# Designing a nanobody against an Lrp/AsnC family regulator

The target is an Lrp/AsnC family transcriptional regulator from the TACK group, possibly a single domain of it: MQNMKALALIRIKGQSSPQKGIQAILKVQGVEMAFPVFGRFDAVALLSAENLEKLKETVLKIRAVEGVKKTETLIQV

The starting nanobody, numbered sequentially along its chain: QVQLVESGGGLVQPGRSLRLSCAASGYTLSGAAVAWYRQAPGKQRELVASIFADDTTDYADSVKGRFTISRDNGKNTVYLQMNSLKPEDTAVYYCNVLLEDYWGQGTQVTVSS

Predicted complex (target, then binder):
């Protein structure tokens, strides 16, 4: 069984603590790494999931984290 | 201690409407991200609709324009309004608190002639 890999590009609300947001994102099942970036997005998370449905659940949970404004997902091919 | 109770399911003809409710006890839904899932016999559970703390929403393509998720914080309840129901909407519908992974027991929706 091969896990799917993906990259979540995350925008965090400007008044939110990026450090707290990243700590919460790291606790979500399926997140292998997360770190802040500069640019159009404020953080990036590396995701691993058993299948597409699990990947969607991980992204949904990241989006539910306080301070997360928007996510875009890039699935490894 | 935390309980989510889904209600409002039933048997209806195609084209009709149902409104599902997810009422919480032991947990406050007003700041939570809540989703509706459904599972038909022999199929994987699938995400239907989500509502986030800021009341933004997201929908599966198969239900966009027909289903609406909403929240009533005064009643500690999340709703799923299901219009223009089709036989393929037949499933057990579950509500879920995303970050805490709390689940209800589900409510059956059957759409049949």
């Amino acid at each position: 069984m091969q896990n799917m890999k993906a990259l979540a590009l995350i925008r965090i609300k400007g008044q939110s603590s990026p450090q707290k947001g990243i700590q919460a994102i790291l606790k979500v099942q399926g997140v292998e790494m997360a770190f802040p970036v500069f640019g159009r997005f404020d953080a990036v998370a590396l995701l691993s999931a058993e299948n597409l449905e699990k990947l969607k659940e991980t992204v949904l949970k990241i989006r539910a984290v306080e301070g997360v404004k928007k996510t875009e997902t890039l699935i490894q091919v | 201690q935390v309980q989510l109770v889904e209600s409002g399911g039933g048997l209806v003809q195609p084209g009709r409407s149902l409104r599902l409710s997810c009422a919480a006890s032991g947990y406050t839904l007003s700041g939570a991200a809540v989703a509706w899932y459904r599972q038909a016999p022999g199929k994987q559970r699938e995400l239907v609709a989500s509502i986030f703390a800021d009341d933004t929403t997201d929908y599966a393509d198969s239900v966009k324009g027909r289903f609406t998720i909403s929240r009533d914080n005064g009643k500690n309840t999340v709703y799923l309004q299901m219009n223009s129901l089709k036989p393929e909407d037949t499933a057990v519908y579950y509500c879920n608190v995303l970050l805490e992974d709390y689940w209800g027991q589900g409510t059956q929706v059957t759409v049949s002639s």

Every structure and every effect on binding described here comes from computation, not experiment.

## Trial 1: A35L+D101A

Can you tell whether predicted binding gets worse or better with A35L+D101A? Much worse, most likely. In the parent (the best design so far), the binder's Ala35 in CDR1 makes no steady target contact, and Asp101 in CDR3 only grazes the target's Lys61. The variant cannot be placed reliably on the target and is dropped. Added bulk or lost charge could be responsible, but such sparse contacts explain little.

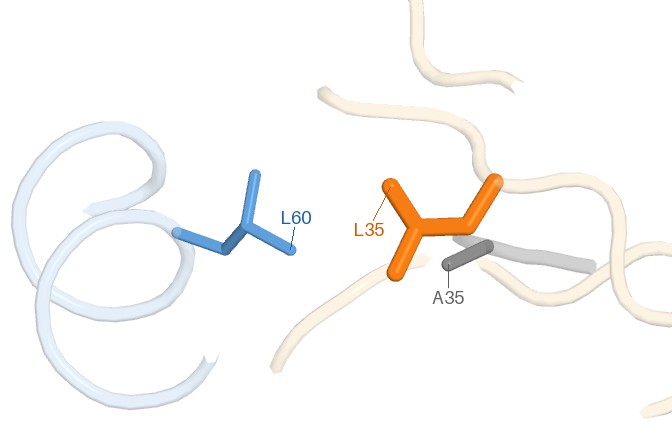
A35L beside the target's Leu60, with the old side chain gray, the new one orange and target residues blue. These views use one predicted model apiece and draw its polar contacts as dashes; the text goes by what most predictions agree on, which may be fewer bonds.

## Trial 2: D58E+L99Y

Is D58E+L99Y likely to make the binder stickier toward the target? No, likely far less sticky. The binder's Asp58 in CDR2 forms a salt bridge with the target's Arg63, while Leu99 in CDR3 rests against the target's Lys61, Ala64 and Val65. Both replacements are longer and may fit poorly. No trustworthy complex emerges, so the parent stays.

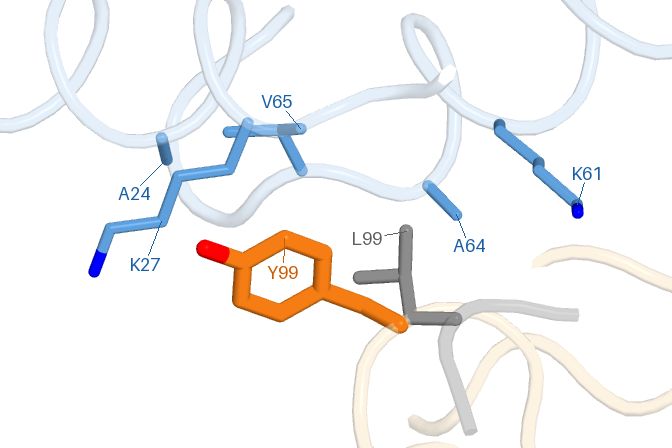
L99Y with the target's Ala24, Lys27, Lys61, Ala64 and Val65.

## Trial 3: T56Y+T57S

Is modelled binding worse or better with T56Y+T57S? Better. Both of the binder's CDR2 threonines lightly brush the target's Arg63. Afterward, Tyr56 does the same and Ser57 has no steady contact. These contacts do not explain the gain, and neither mutation can be credited alone. Both enter the new parent.

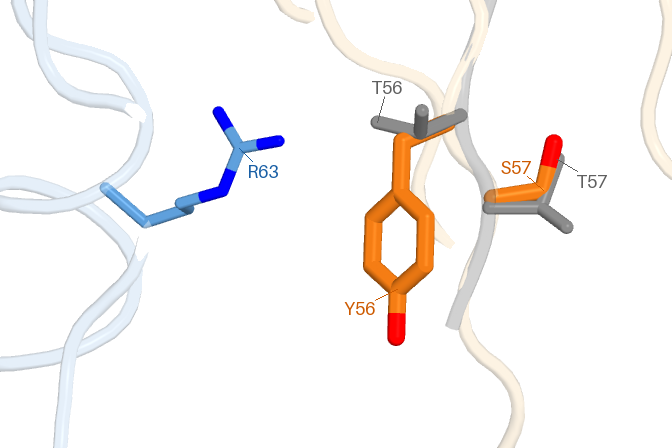
T56Y and T57S near the target's Arg63.

## Trial 4: F52A+Y56W

Would you expect F52A+Y56W to leave the target bound more firmly than the parent does? No, much less firmly. The binder's Phe52 in CDR2 lies across Leu60, Arg63 and Ala64 on a target helix, whereas Tyr56 just reaches Arg63. The variant finds no dependable position and is discarded. Losing the Phe52 ring is a plausible cause, though the larger tryptophan may contribute.

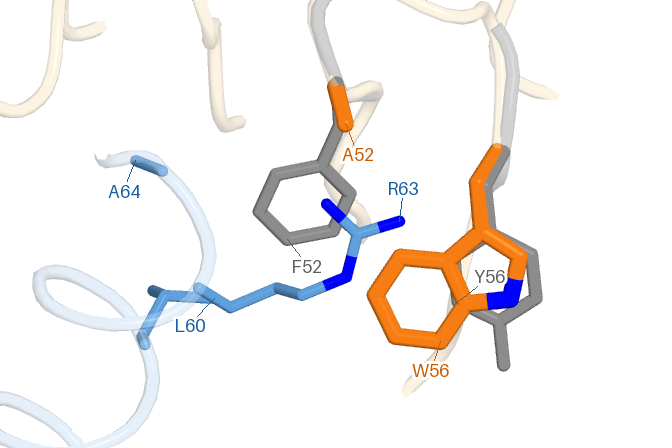
F52A and Y56W laid onto the parent's pose, with the target's Leu60, Arg63 and Ala64.

## Trial 5: F52E

Would F52E help or hurt the predicted interaction? Hurt, badly. Glutamate might seem a good partner for the target's Arg63, but the binder's Phe52 also covers the nonpolar Leu60 and Ala64. With no convincing complex left, the inference is that a charge cannot replace that hydrophobic cover. Phe52 stays.

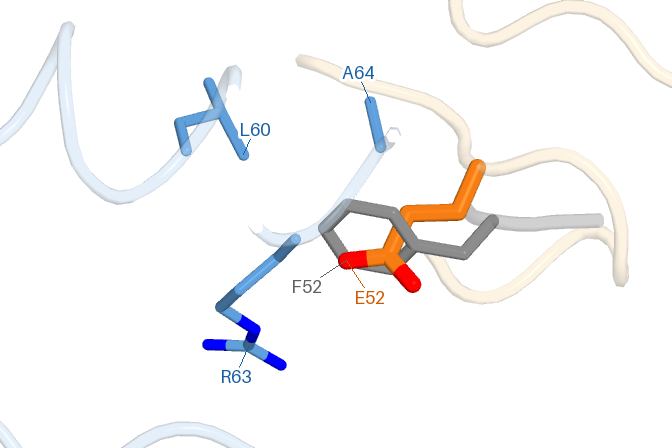
F52E facing the target's Leu60, Arg63 and Ala64.

## Trial 6: L99T

In which direction does L99T push predicted binding? Downward. The binder's Leu99 spans the target's Lys61, Ala64 and Val65, where the helix gives way to a loop. Threonine keeps only the Ala64 contact. Shorter and more polar, it probably covers too little of this patch, and the parent keeps leucine.

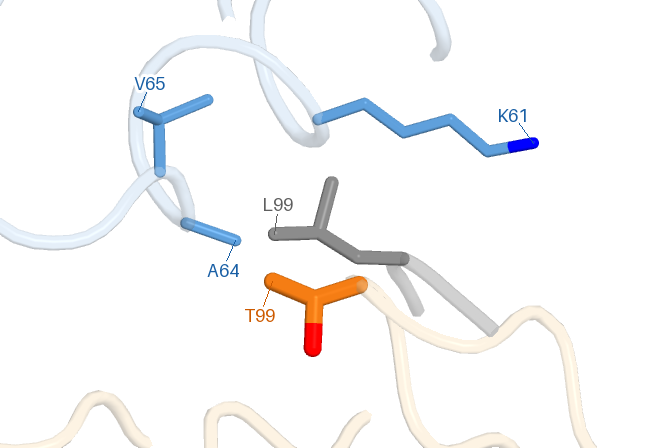
L99T with the target's Lys61, Ala64 and Val65.

## Trial 7: D54Y

Can you tell whether D54Y makes predicted binding worse or better? Far worse, most likely. In the parent, the binder's Asp54 in CDR2 forms a salt bridge with the target's Arg63. Tyrosine removes the negative charge and adds bulk, and the variant's placement becomes uncertain. The charge pair appears to matter, and Asp54 is retained.

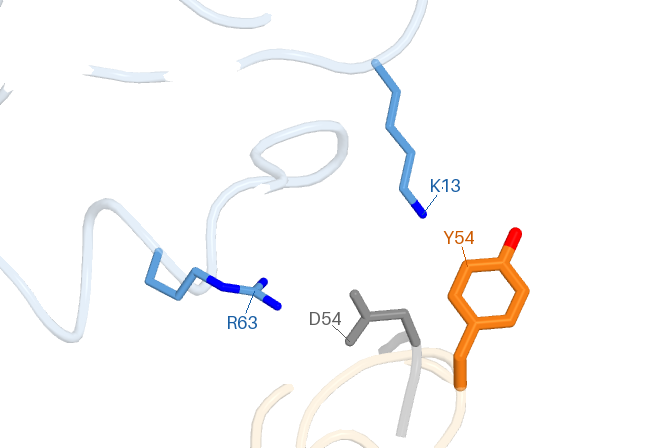
D54Y laid onto the parent's pose, near the target's Lys13 and Arg63.

## Trial 8: F52Y+D54E

Is F52Y+D54E likely to make the binder stickier? No, likely much less sticky. Both mutations are conservative: one adds a hydroxyl to the ring lying on the target's Leu60, Arg63 and Ala64, and the other lengthens the acid paired with Arg63. Yet no reliable complex results, and the pair is dropped. At least one of these positions seems to need a precise shape as well as suitable chemistry.

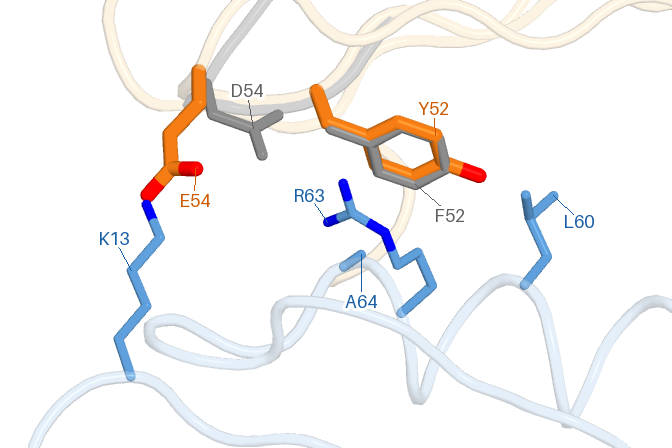
F52Y and D54E laid onto the parent's pose, with the target's Lys13, Leu60, Arg63 and Ala64.

## Trial 9: Y56F+L98P

Is computed binding worse or better with Y56F+L98P? Better. The binder's Phe56 skims the target's Arg63 just as tyrosine did. In CDR3, Leu98 touched the target's Leu60 and Ala64, while Pro98 keeps only Leu60. The binder's Phe52 also loses Ala64.

Meanwhile, the backbone of the binder's framework residue Leu47 gains a hydrogen bond to the target's Glu53, although the binder's Glu46 now sits near that same negative charge. Proline restricts the backbone and may settle the binder into a slightly different position, but its effect is not isolated. Both mutations are carried forward.

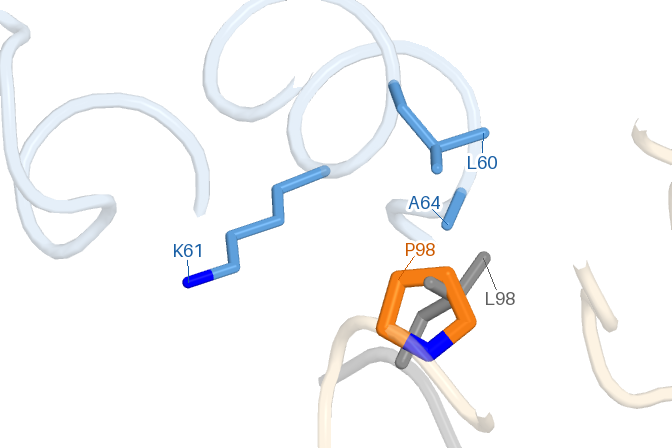
L98P with the target's Leu60, Lys61 and Ala64.

## Trial 10: A33G+L99V

Is A33G+L99V expected to hold the target more firmly than the parent does? No, far less firmly. The binder's Ala33 in CDR1 and Leu99 both touch the target's Ala64, with Leu99 also reaching Lys61 and Val65. Trimming both side chains may leave gaps around Ala64. The variant has no credible placement and is set aside.

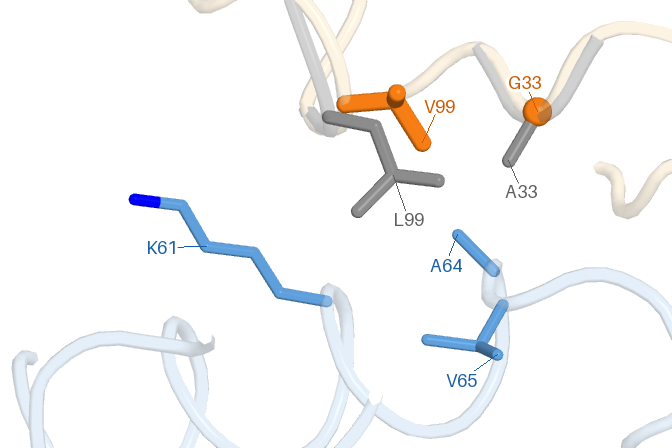
L99V and A33G laid onto the parent's pose, with the target's Lys61, Ala64 and Val65.

## Trial 11: D54R+P98L

Would D54R+P98L help or hurt the modelled interaction? Hurt, severely. The binder's Asp54 pairs with the target's Arg63, and Pro98 sits against the target's Leu60. The variant yields no dependable complex, so the parent stands. Earlier designs tolerated Leu98, which makes a positive charge facing Arg63 the likelier cause, though the two mutations are not separated here.

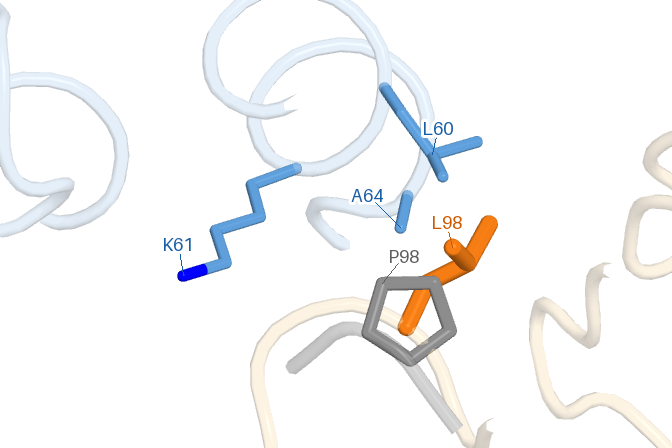
P98L laid onto the parent's pose, with the target's Leu60, Lys61 and Ala64.

## Trial 12: F52V+L99E

In which direction does F52V+L99E push predicted binding? Sharply downward. Valine shrinks the binder's side chain over the target's Leu60 and Arg63. Glutamate could in principle pair with the target's Lys61, but it brings a charge to where Leu99 meets the nonpolar Ala64 and Val65. Either could explain why the variant cannot be positioned with confidence, and neither is kept.

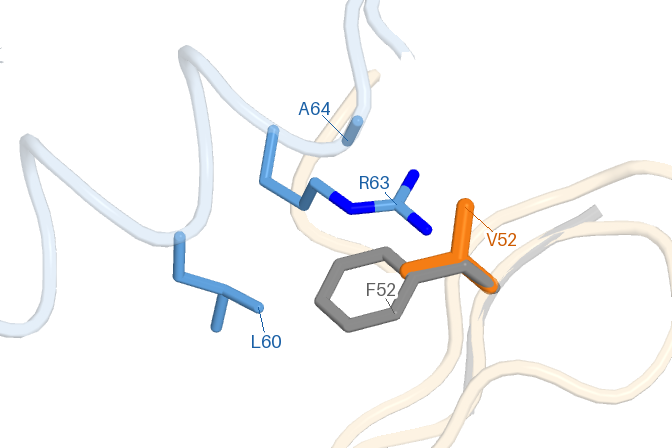
F52V laid onto the parent's pose, with the target's Leu60, Arg63 and Ala64.

## Trial 13: A33S+L99W

Can you say whether predicted binding gets worse or better with A33S+L99W? Much worse, most likely. Serine adds a polar group where the binder's Ala33 meets the target's Ala64. Tryptophan is far bulkier than the leucine that fits against the target's Lys61, Ala64 and Val65. Polarity, crowding or both may account for the lack of a reliable complex. The parent is unchanged.

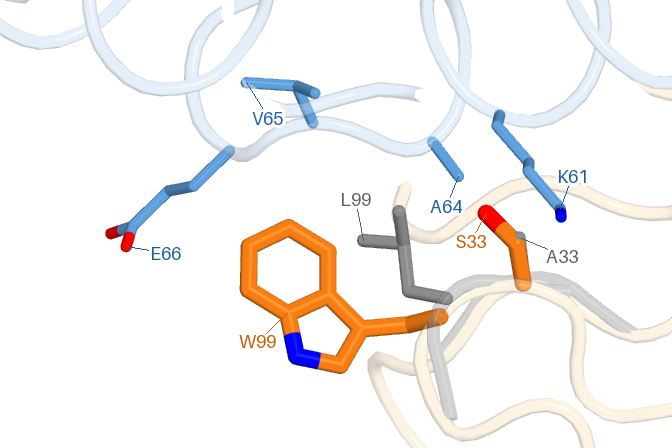
L99W and A33S laid onto the parent's pose, with the target's Lys61, Ala64, Val65 and Glu66.

## Trial 14: L99G

Is L99G likely to make the binder stickier? No, likely far less sticky. Glycine removes the whole side chain that touched the target's Lys61, Ala64 and Val65, and it may loosen CDR3. No convincing arrangement remains. Together with the milder loss from threonine, this suggests that position 99 needs enough nonpolar reach to cover the patch. Leu99 stays.

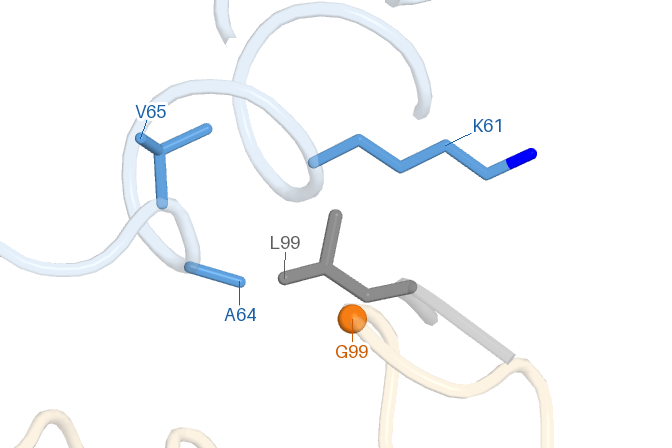
L99G with the target's Lys61, Ala64 and Val65.

## Trial 15: A33G

Is modelled binding worse or better with A33G alone? Much worse. The binder's Ala33 sits snugly against the target's Ala64, which glycine hardly reaches. The binder's Glu46 is no longer near the target's Glu53, but any relief from that repulsion does not compensate. The lost methyl group probably matters for packing or for CDR1 shape, and alanine is retained.

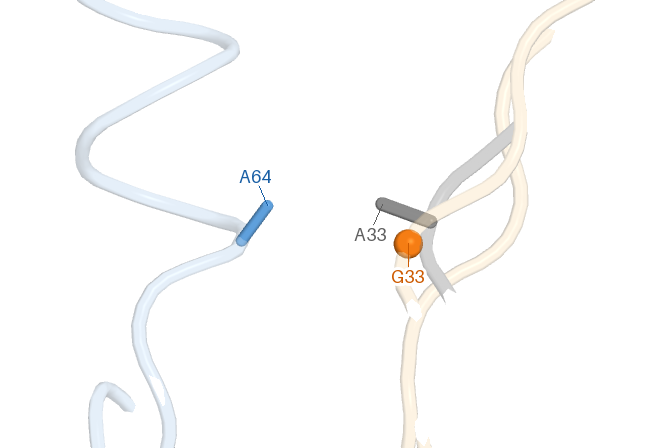
A33G opposite the target's Ala64.

## Trial 16: F52V

Would you expect F52V alone to bind the target more firmly than the parent does? No, much less firmly. Valine is hydrophobic, but probably too short to cover the target's Leu60 and Arg63 as the binder's Phe52 does. The complex again becomes uncertain, suggesting that size and shape matter here along with nonpolar character. The parent keeps Phe52.

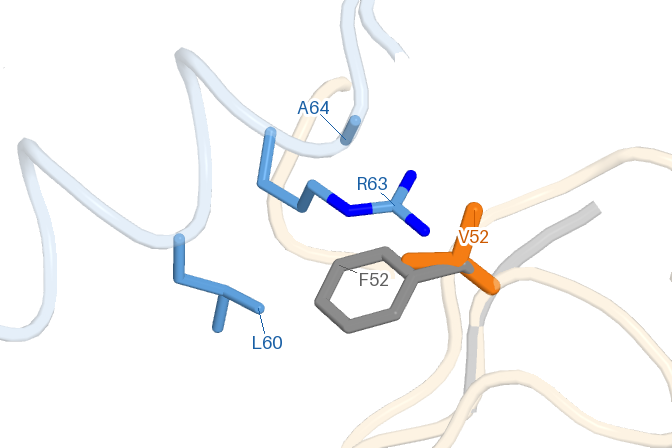
F52V laid onto the parent's pose, beside the target's Leu60, Arg63 and Ala64.

## Trial 17: A33P+S50A

Would A33P+S50A help or hurt the predicted interaction? Hurt, greatly. The binder's Ala33 contacts the target's Ala64, while Ser50 in CDR2 only brushes the target's Leu60. Proline could distort the CDR1 backbone, and losing the serine hydroxyl could also play a part. The variant gives no trustworthy placement and is dropped.

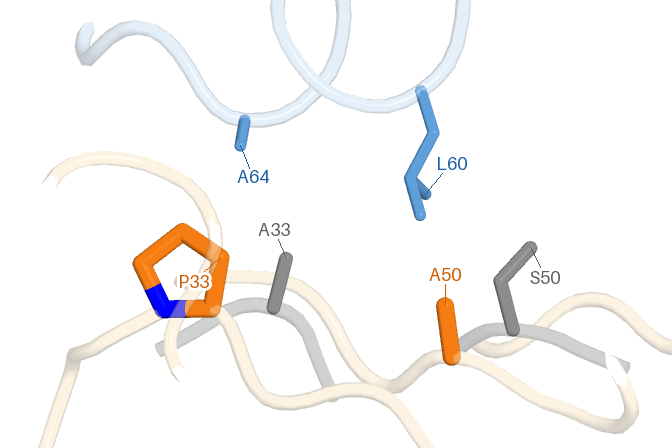
A33P and S50A with the target's Leu60 and Ala64.

## Trial 18: F56T

In which direction does F56T push predicted binding? Upward. The binder's Phe56 only grazes the target's Arg63, whereas threonine forms a hydrogen bond with it. The framework's Tyr37 also comes to rest on the target's Leu60. The starting design had Thr56 without this hydrogen bond, so its benefit probably depends on the intervening mutations. F56T is kept.

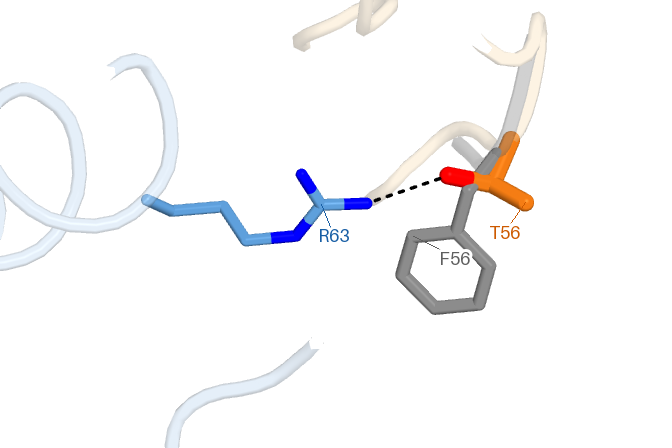
F56T beside the target's Arg63.

## What this target wants from a binder

The best design overall is the variant from trial 18: QVQLVESGGGLVQPGRSLRLSCAASGYTLSGAAVAWYRQAPGKQRELVASIFADDTSDYADSVKGRFTISRDNGKNTVYLQMNSLKPEDTAVYYCNVPLEDYWGQGTQVTVSS

It differs from the start only by T57S+L98P, yet its predicted binding is far better. The modelled interface is moderately confident.

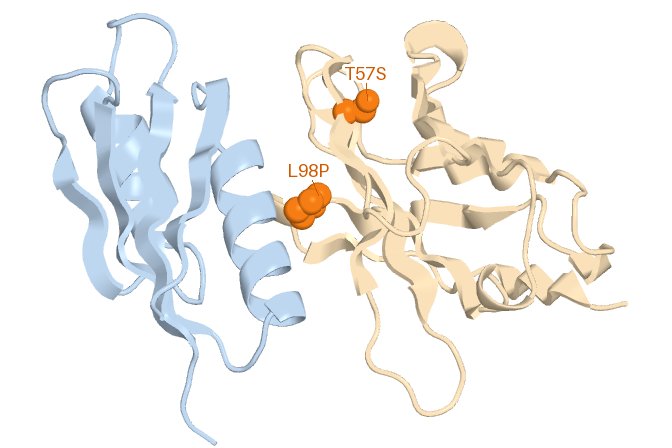
The final complex, with the target pale blue, the binder pale orange and side chains that differ from the start as orange spheres.

The predictions favor close nonpolar cover of the target's helix around Leu60 and Ala64. On the binder, that means a phenylalanine ring at 52 over Leu60 and Arg63, a small alanine at 33 against Ala64, and leucine at 99 reaching Lys61, Ala64 and Val65. Pro98 adds contact with Leu60, though neither it nor Ser57 was tested alone.

At the target's Arg63, the predictions favor a short acid and a small hydrogen-bonding partner, supplied by the binder's Asp54 and Thr56.

The binder's framework completes the modelled interface, although these positions were never mutated. Tyr37 lies on the target's Glu57 and Leu60, and Leu47 touches Leu60 while its backbone hydrogen-bonds to Glu53. The binder's Gln44 hydrogen-bonds to the target's Asn51, and Arg45 forms a salt bridge with Glu57. Like charges remain close between the binder's Arg45 and the target's Lys54, and between the binder's Glu46 and the target's Glu53.

The predictions argue against shrinking binder positions 33, 52 or 99, putting an acid at 52, or giving up the negative charge at 54. Bulky aromatics at 99 and even conservative swaps at 52 and 54 also deserve caution, although that evidence comes only from paired mutations.